Q: What is the target, and where does the binder sit?

A: The target is cysteine dioxygenase from Psychroflexus. A 65-residue helical minibinder is modelled against a patch of strands and the neighbouring helices and loops. Every structure and outcome here is computed, not measured.

Q: Here is the target: MKQITSLNQLLEELPKCEGNDYVQIAKNMDISPEDLSAYAHFSDQTYTRNCIMRTQNFELLLLCWNKGQKTSIHSHDGEECWVYLAEGKLREKRFKESADSIEKIDDTKMSQSRLSYMNDHMGYHSLENIADDKSMSLHLYVSPIDECKVYDEEEKMFKDKNLKYYSYEGKILDN

And the starting binder: NRILSILLGIYYIVIENGRTKEEREELILRYLGPYLTEEEKAKIRKMSKEELKEYFEKRVDEYLA

Folding the sequences together gives this model.
């Protein structure tokens, strides 16, 4: 499969995907941050989830991170997620649940690797913008997710969380 | 496919730069250990980073074919 070097090309190819085609898309992405500008909406309150395209079969999001912004430790609602770092630097920590605690099993930086992969059989993870400025990452879910489990540090347990978009198809949502 | 998903995860999280040989080995065995024979585990323990990359790329390609 040839490289996918623009967002327009990615949006043409994703709707055609079946089965294992998604892994070939993810492996061949080389998309510049300039292509993502129409979807790049940042917030001082938290990182943002900007939906670029959603179908019954997949969900493509741009996550936008100001300096130091991070996710909770979370699951992926039983689905697969590819993370492509388009700009900046992310720190990814991976965790597994033990009887009465959570254990970190991996801690790495994406500045040299632009692609990461996660599914619920591998456990949980968190992402943090460790760049000196903004970061942007594309998240391809190989089926849309509307909720996940997030770890509550104070209560030491996972809780359900409904996922919301900051913007949809380039338009910032009210509320 | 669960096995394919695990192989792809291992390929991308383990082969990425910045890990020591021990860290790569631990992650591979943690995720794939239940699916490997003792001979396969011993073989993986002896592989270099480049050998692991070729090994997992071949396994992924064979599975996708």
């Amino acid at each position: 499969m040839k490289q996918i070097t623009s967002l327009n090309q990615l949006l043409e190819e994703l709707p055609k995907c079946e089965g294992n085609d998604y892994v070939q898309i993810a492996k061949n992405m080389d998309i510049s941050p300039e292509d993502l500008s129409a979807y790049a909406h940042f917030s001082d309150q938290t990182y943002t989830r900007n939906c670029i395209m959603r179908t019954q079969n997949f969900e493509l999001l741009l996550l936008c991170w100001n300096k130091g912004q991070k996710t909770s430790i979370h699951s992926h609602d039983g689905e697969e997620c590819w993370v492509y770092l388009a700009e900046g630097k992310l720190r990814e920590k991976r965790f597994k649940e033990s009887a009465d605690s959570i254990e970190k099993i991996d801690d790495t930086k994406m500045s040299q690797s632009r692609l990461s992969y996660m599914n619920d059989h591998m456990g949980y993870h968190s992402l943090e913008n460790i760049a000196d400025d903004k970061s942007m990452s594309l998240h391809l879910y190989v089926s849309p997710i509307d909720e996940c489990k997030v770890y509550d540090e104070e209560e030491k347990m996972f809780k359900d969380k409904n996922l919301k978009y900051y913007s949809y198809e380039g338009k910032i949502l009210d509320n | 496919n669960r096995i394919l998903s695990i192989l792809l995860g291992i390929y991308y999280i383990v082969i990425e730069n910045g890990r020591t040989k021990e860290e790569r080995e631990e992650l591979i065995l943690r995720y794939l250990g239940p699916y490997l024979t003792e001979e396969e585990k011993a073989k993986i323990r002896k592989m270099s980073k480049e050998e692991l990359k070729e090994y997992f790329e071949k396994r992924v390609d064979e599975y996708l074919a």

How do they meet?

A: On binder helix 1, Arg2, Ser5, Leu8, Tyr12 and Ile13 touch the target. Arg19 joins from a loop, Leu27, Arg30 and Tyr31 from helix 2, and Leu64 from helix 4. Each trial edits the working design, the best so far, and is compared with it.

Q: Does K21P hurt or help binding?

A: It is predicted to hurt, so it is dropped. Binder Lys21, in helix 2, has no lasting target contact, yet the proline variant cannot be placed reliably. Contacts don't explain this; proline may disturb the helix.

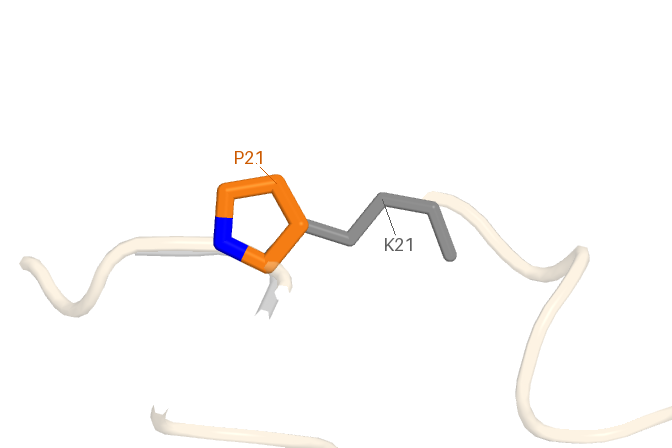
K21P, with no target residue near enough to draw; close-ups show old side chains gray, new ones orange and target residues blue. Throughout, dashed lines are the polar contacts of just the one model drawn; a bond that most other predictions lack is treated as absent in the text.

Q: Is I6L with E26R worth it?

A: Probably, yes. A gain in binding is predicted, and both edits are kept. Neither original residue touches the target consistently. Now Leu6 in helix 1 rests against target His121 and Met122, while Arg26 in helix 2 hydrogen-bonds to the backbone of target Ile105. Leucine's shape and arginine's long, hydrogen-donating side chain may each improve reach, but their contributions can't be separated.

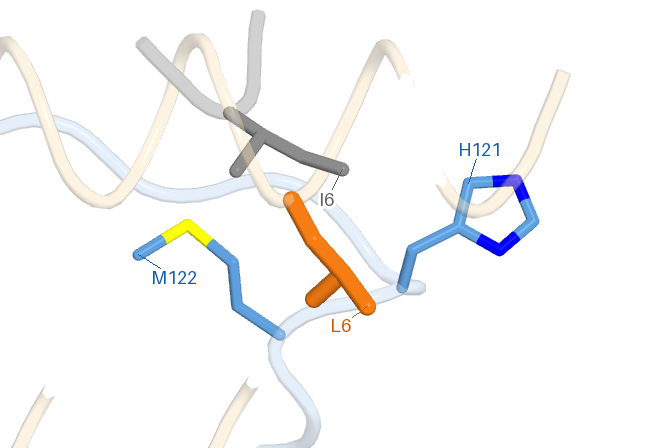
I6L beside target His121 and Met122.

Q: Would you rate L27F with Y31T positive, negative or null for affinity?

A: Strongly negative, by prediction, so neither stays. In helix 2, Leu27 lies against target Asp106, and phenylalanine adds target Arg94 and Met122. But binder Tyr31 covers target Lys96, Ile105 and Met122, whereas threonine only grazes Ile105. Binder Arg26 also loses its hydrogen bond. Removing the broad tyrosine ring may cost more than phenylalanine adds, or phenylalanine may itself fit poorly.

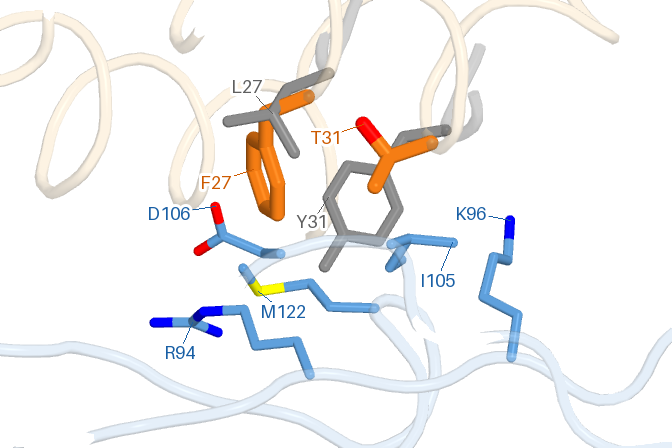
L27F and Y31T with target Arg94, Lys96, Ile105, Asp106 and Met122.

Q: Does the L27N variant gain or lose affinity against the working design?

A: It is predicted to lose a great deal, and Leu27 stays. Leucine sits against target Asp106; with asparagine, no dependable pose emerges. The two side chains are similar in size, which suggests that nonpolar character matters here, perhaps for supporting helix 2 as well as for touching the target.

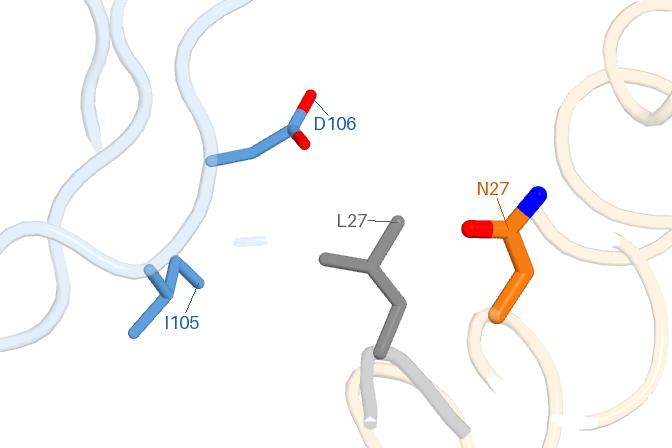
L27N near target Ile105 and Asp106.

Q: Is S5Q with N17R likely to harm binding?

A: No, the pair is predicted to be beneficial, and both edits carry forward. In helix 1, Gln5 keeps serine's backbone hydrogen bond to target Asn119 and its contact with His121, and adds packing against target Glu80 and Asn119. In the binder's loop, Asn17 only brushes target Leu115. Arg17 makes a salt bridge to target Glu92 and hydrogen bonds to Thr108, Ser116 and the Leu115 backbone, although it approaches the target's positive Arg94.

Elsewhere, binder Leu8 gains target Tyr117 and binder Leu64 gains target Asn20, while binder Leu6 loses target Met122. The longer side chains plausibly reach more polar partners, though neither edit can take sole credit.

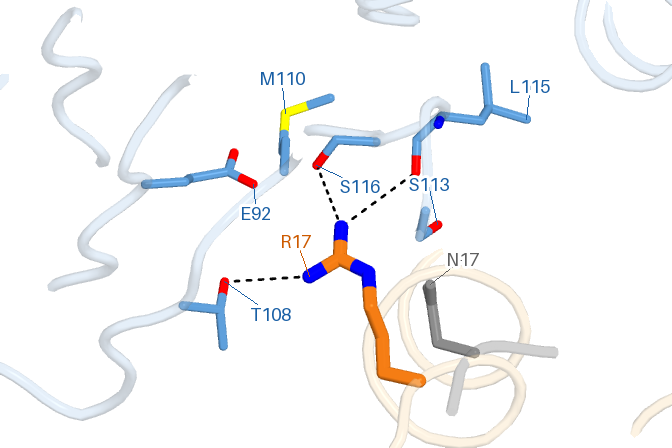
N17R among target Glu92, Thr108, Leu115 and Ser116.

Q: How does L4G change binding?

A: It boosts predicted binding and joins the working design. Leu4, in helix 1, hardly reaches target Asn20, and glycine makes no persistent contact. Binder Leu6, however, regains target Met122. Glycine usually destabilizes helices, but removing bulk here may let this one settle differently. The contacts explain the gain only partly.

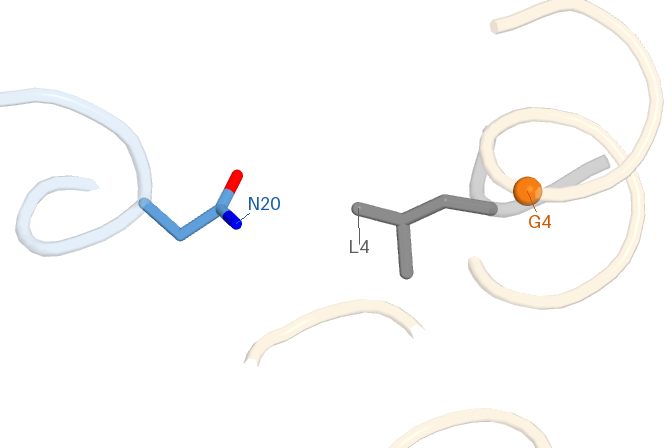
L4G near target Asn20.

Q: Does R2K with R30N hurt or help?

A: Neither, in the predictions, so the working design stands. Lys2 in helix 1 leans on target His121 as arginine does. Asn30 in helix 2 keeps contact with target Lys96 and Ile105 but gives up the salt bridge to Glu103, and binder Tyr31 loses target Lys96. That salt bridge appears dispensable in this setting.

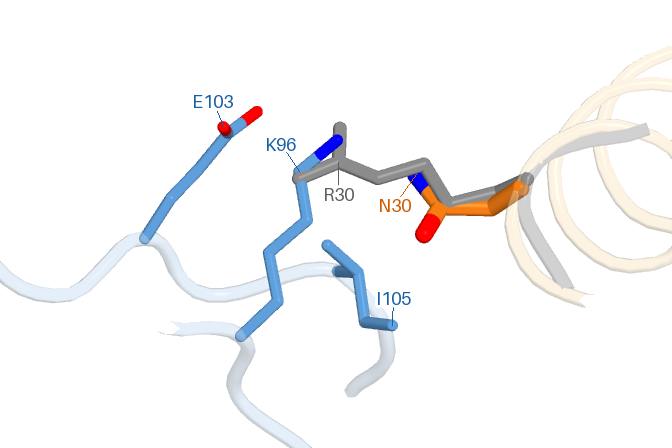
R30N with target Lys96, Glu103 and Ile105.

Q: What about R26L with Y31K? Worth it?

A: Probably not; binding is predicted to fall sharply, and both are discarded. The edits remove the arginine that bonds to the backbone of target Ile105 and the ring that covers target Lys96, Ile105 and Met122. The variant has no trustworthy pose. A lysine near target Lys96 could be repelled, but either helix 2 edit might be responsible.

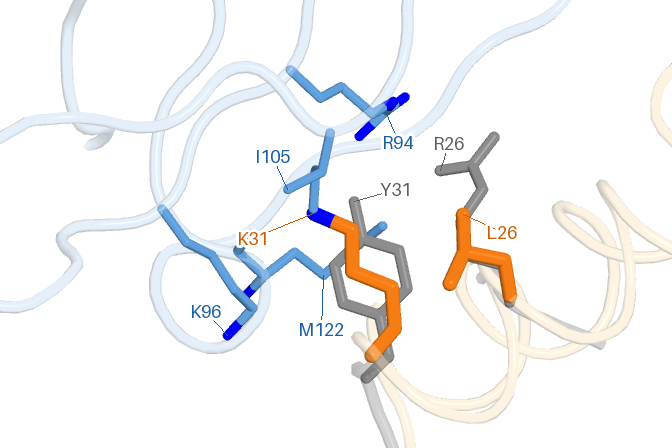
Y31K and R26L laid onto the earlier design's pose, with target Arg94, Lys96, Ile105 and Met122.

Q: Is L64M positive, negative or null for affinity?

A: Null is the prediction, so Leu64 remains. In helix 4, both side chains contact target Asn20 and Val23, though the variant's Tyr31 loses target Lys96. Methionine seems to offer an equivalent nonpolar surface.

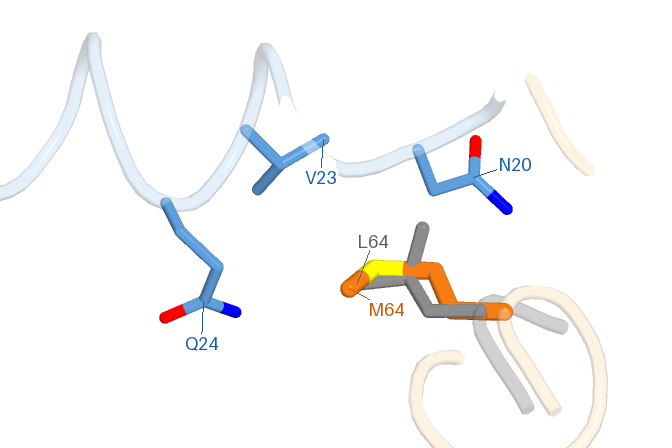
L64M beside target Asn20, Val23 and Gln24.

Q: Does the variant with R26Y and R30K gain or lose affinity?

A: Neither; predicted affinity is about conserved, and the edits are not adopted. Tyr26 trades arginine's bond to the target Ile105 backbone for packing on that residue and a hydrogen bond to target Glu103. Lys30 preserves the Glu103 salt bridge and the contacts with target Lys96 and Ile105, while binder Tyr31 loses Lys96. This part of helix 2 apparently has more than one way to engage.

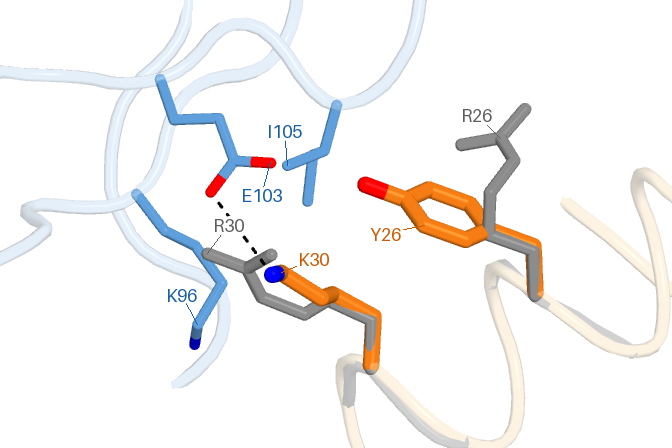
R30K and R26Y with target Lys96, Glu103 and Ile105.

Q: Is Q5R with R19I likely to be harmful?

A: Yes, it is predicted to be very harmful to binding, and neither edit is kept. Arg5 retains most of glutamine's contacts, adding a salt bridge to target Glu80 and a hydrogen bond to the target Gly78 backbone. In the loop, though, Arg19's salt bridge to target Asp106 disappears, and isoleucine finds no stable partner.

Binder Arg17 now pairs with Asp106, and the binder's negative Glu23 comes close to that same acid. Binder Ile13 gains target Tyr117, but binder Tyr12 and Arg17 both lose target Leu115. Losing Arg19 may unsettle this network, though the trial doesn't isolate it.

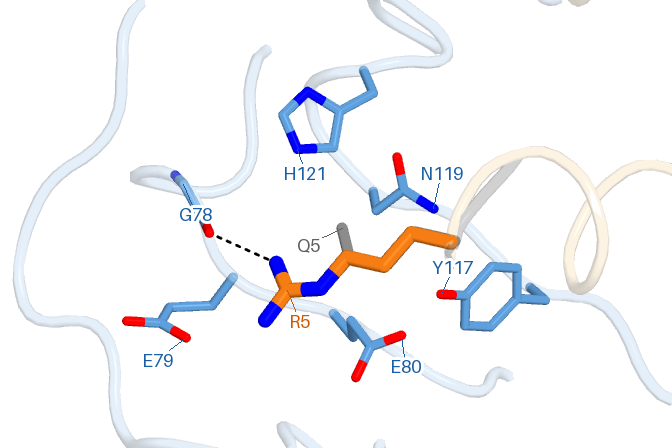
Q5R among target Gly78, Glu80, Asn119 and His121.

Q: Briefly, how does L27F with Y63H change binding?

A: It erodes predicted binding severely, so both are dropped. Phe27 touches target Ile105 as well as Asp106. In helix 4, His63 makes a backbone hydrogen bond to target Asn20, which tyrosine only skims. Yet binder Tyr12 and Arg17 again lose target Leu115. Both variants containing Phe27 fare badly, hinting that the ring is too bulky, though each carries another edit.

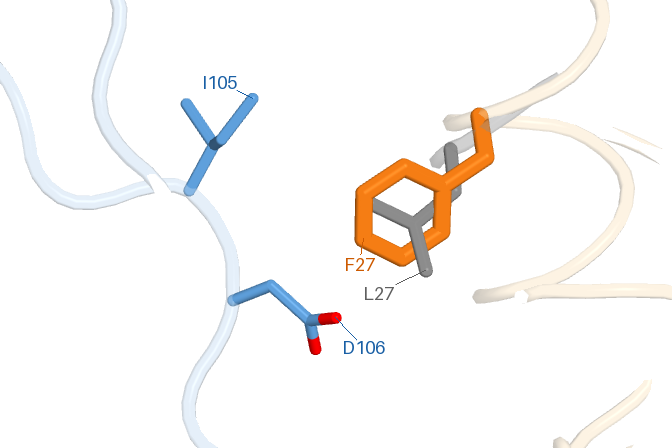
L27F beside target Ile105 and Asp106.

Q: Does Q5N with L64Q hurt or help?

A: It hurts predicted binding and is set aside. The pose shifts: Asn5 leaves target Asn119 and His121, hydrogen-bonds to target Glu80 and the Asn20 and Tyr22 backbones, and lies against Trp82 and Tyr117. Gln64 keeps target Val23 but swaps Asn20 packing for a hydrogen bond to Asp21.

Binder Arg2 moves to salt bridges with target Glu79 and Glu80. It and binder Leu6 lose target His121, and binder Leu8 loses target Tyr117. The new polar bonds apparently don't repay the lost packing.

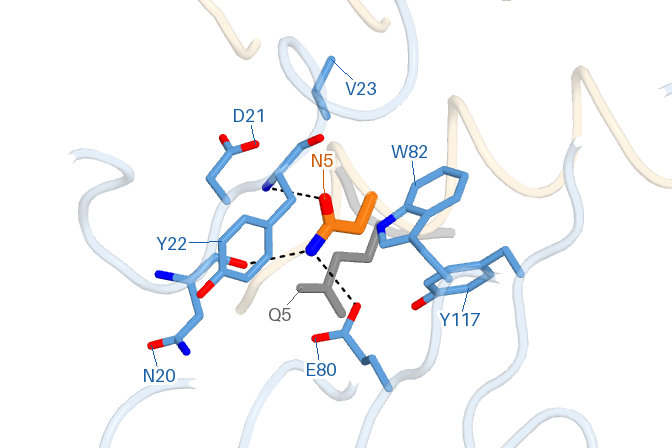
Q5N, with the old binder laid onto the new pose, near target Asn20, Tyr22, Glu80, Trp82 and Tyr117.

Q: Would L8I with R17F be worth it?

A: Probably not; a large drop in binding is predicted, and neither stays. The binder adopts a different pose. Leu8 in helix 1 nestles against target Val23, Trp82 and Tyr117, whereas Ile8 holds no consistent contact. Phe17 lies on target Trp82, Leu115, Ser116 and Tyr117 and makes a backbone hydrogen bond to Arg94, but arginine's hydrogen bonds are gone. The ring may be drawn toward the aromatic patch that Leu8 otherwise occupies.

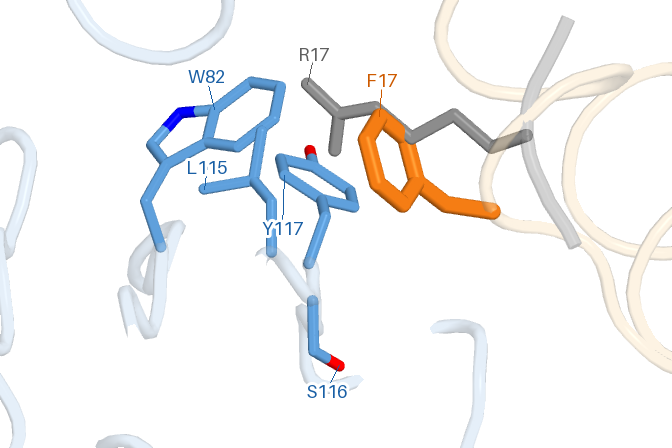
R17F, with the old binder laid onto the new pose, near target Trp82, Leu115, Ser116 and Tyr117.

Q: How would you rate Q5G with L8I for affinity?

A: Strongly negative, as modelled, so both are rejected. Gly5 loses glutamine's packing and the bond to target Asn119, leaving only glancing contacts. Ile8 keeps target Val23 and Trp82 but exchanges Tyr117 for Lys27. As the pose shifts, binder Arg2 and Leu6 leave target His121, and binder Tyr12 leaves target Trp82. New contacts from binder Arg2, Ile13 and Tyr31 don't appear to compensate. Flexible glycine and beta-branched isoleucine could each alter how helix 1 sits.

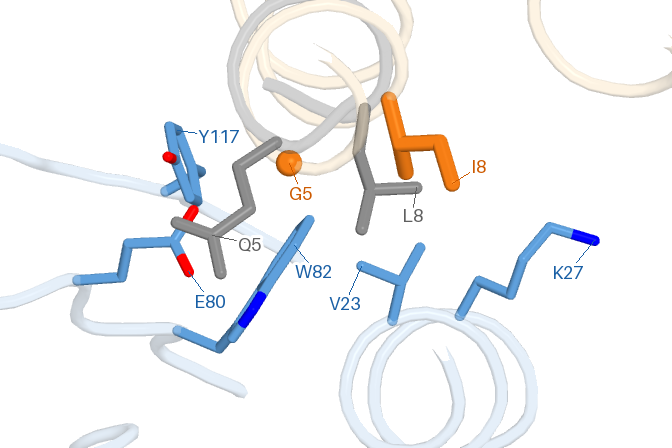
L8I and Q5G, with the old binder laid onto the new pose, near target Val23, Lys27, Glu80, Trp82 and Tyr117.

Q: Does the variant with I13H and L64I gain or lose affinity?

A: It loses predicted affinity and is not kept. Ile13 in helix 1 rests on target Arg94 and Met122. Histidine keeps Arg94 and hydrogen-bonds to it and to target Asp106 and Ser116, but loses Met122, as does binder Leu6. Binder Arg17 also loses its bond to target Leu115. Ile64 preserves leucine's contacts, and binder Tyr63 gains target Asn20. Uncovering the nonpolar Met122 is a plausible cause, though the edits aren't separated.

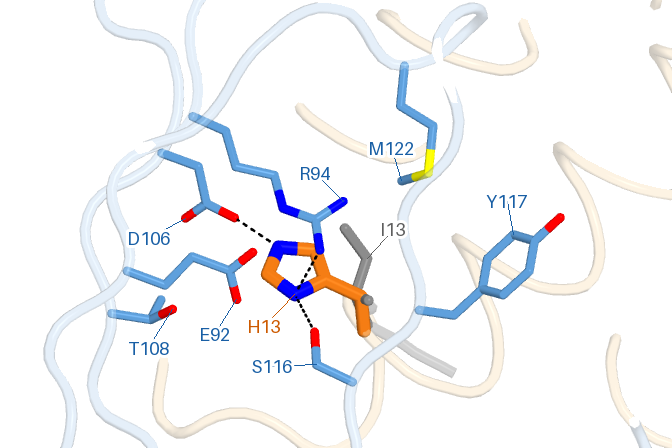
I13H among target Arg94, Asp106, Ser116 and Met122.

Q: Which design is best overall?

A: The one carrying L4G, S5Q, I6L, N17R and E26R. It is predicted to bind far better than the start, with a confidently modelled interface. Its sequence is: NRIGQLLLGIYYIVIERGRTKEERERLILRYLGPYLTEEEKAKIRKMSKEELKEYFEKRVDEYLA

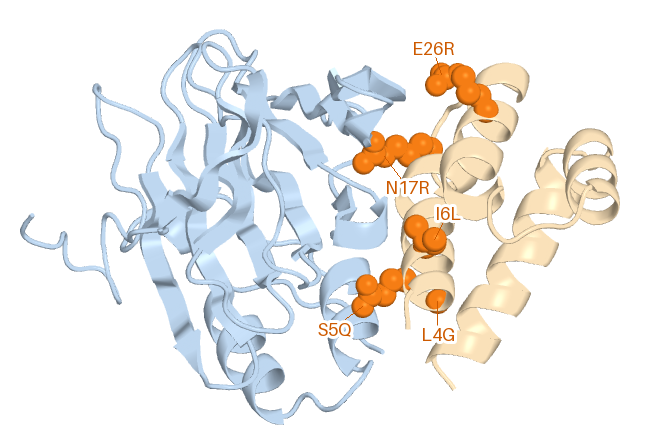
The final complex, with the target pale blue, the binder pale orange and side chains that differ from the start as orange spheres.

Q: What does this target want from a binder?

A: The predictions favor nonpolar and aromatic packing from helix 1: Leu6 on target His121 and Met122, Leu8 and Tyr12 around target Trp82, and Ile13 on target Arg94 and Met122. From helix 2, they favor leucine at 27 and a broad tyrosine ring at 31. Long polar side chains complete the interface: Gln5 by target Glu80 and Asn119, Arg17 bonding to target Thr108, Leu115 and Ser116, and Arg19 paired with target Asp106. Glycine is preferred to leucine at binder position 4, while positions 2, 26, 30 and 64 tolerate some substitutions.

They disfavor proline at 21 and asparagine at 27. On evidence from paired edits only, they also disfavor phenylalanine at 27 and replacing binder Gln5, Leu8, Ile13, Arg17, Arg19 or Tyr31. Extra hydrogen bonds or salt bridges are not expected to help when they come at the cost of the established packing.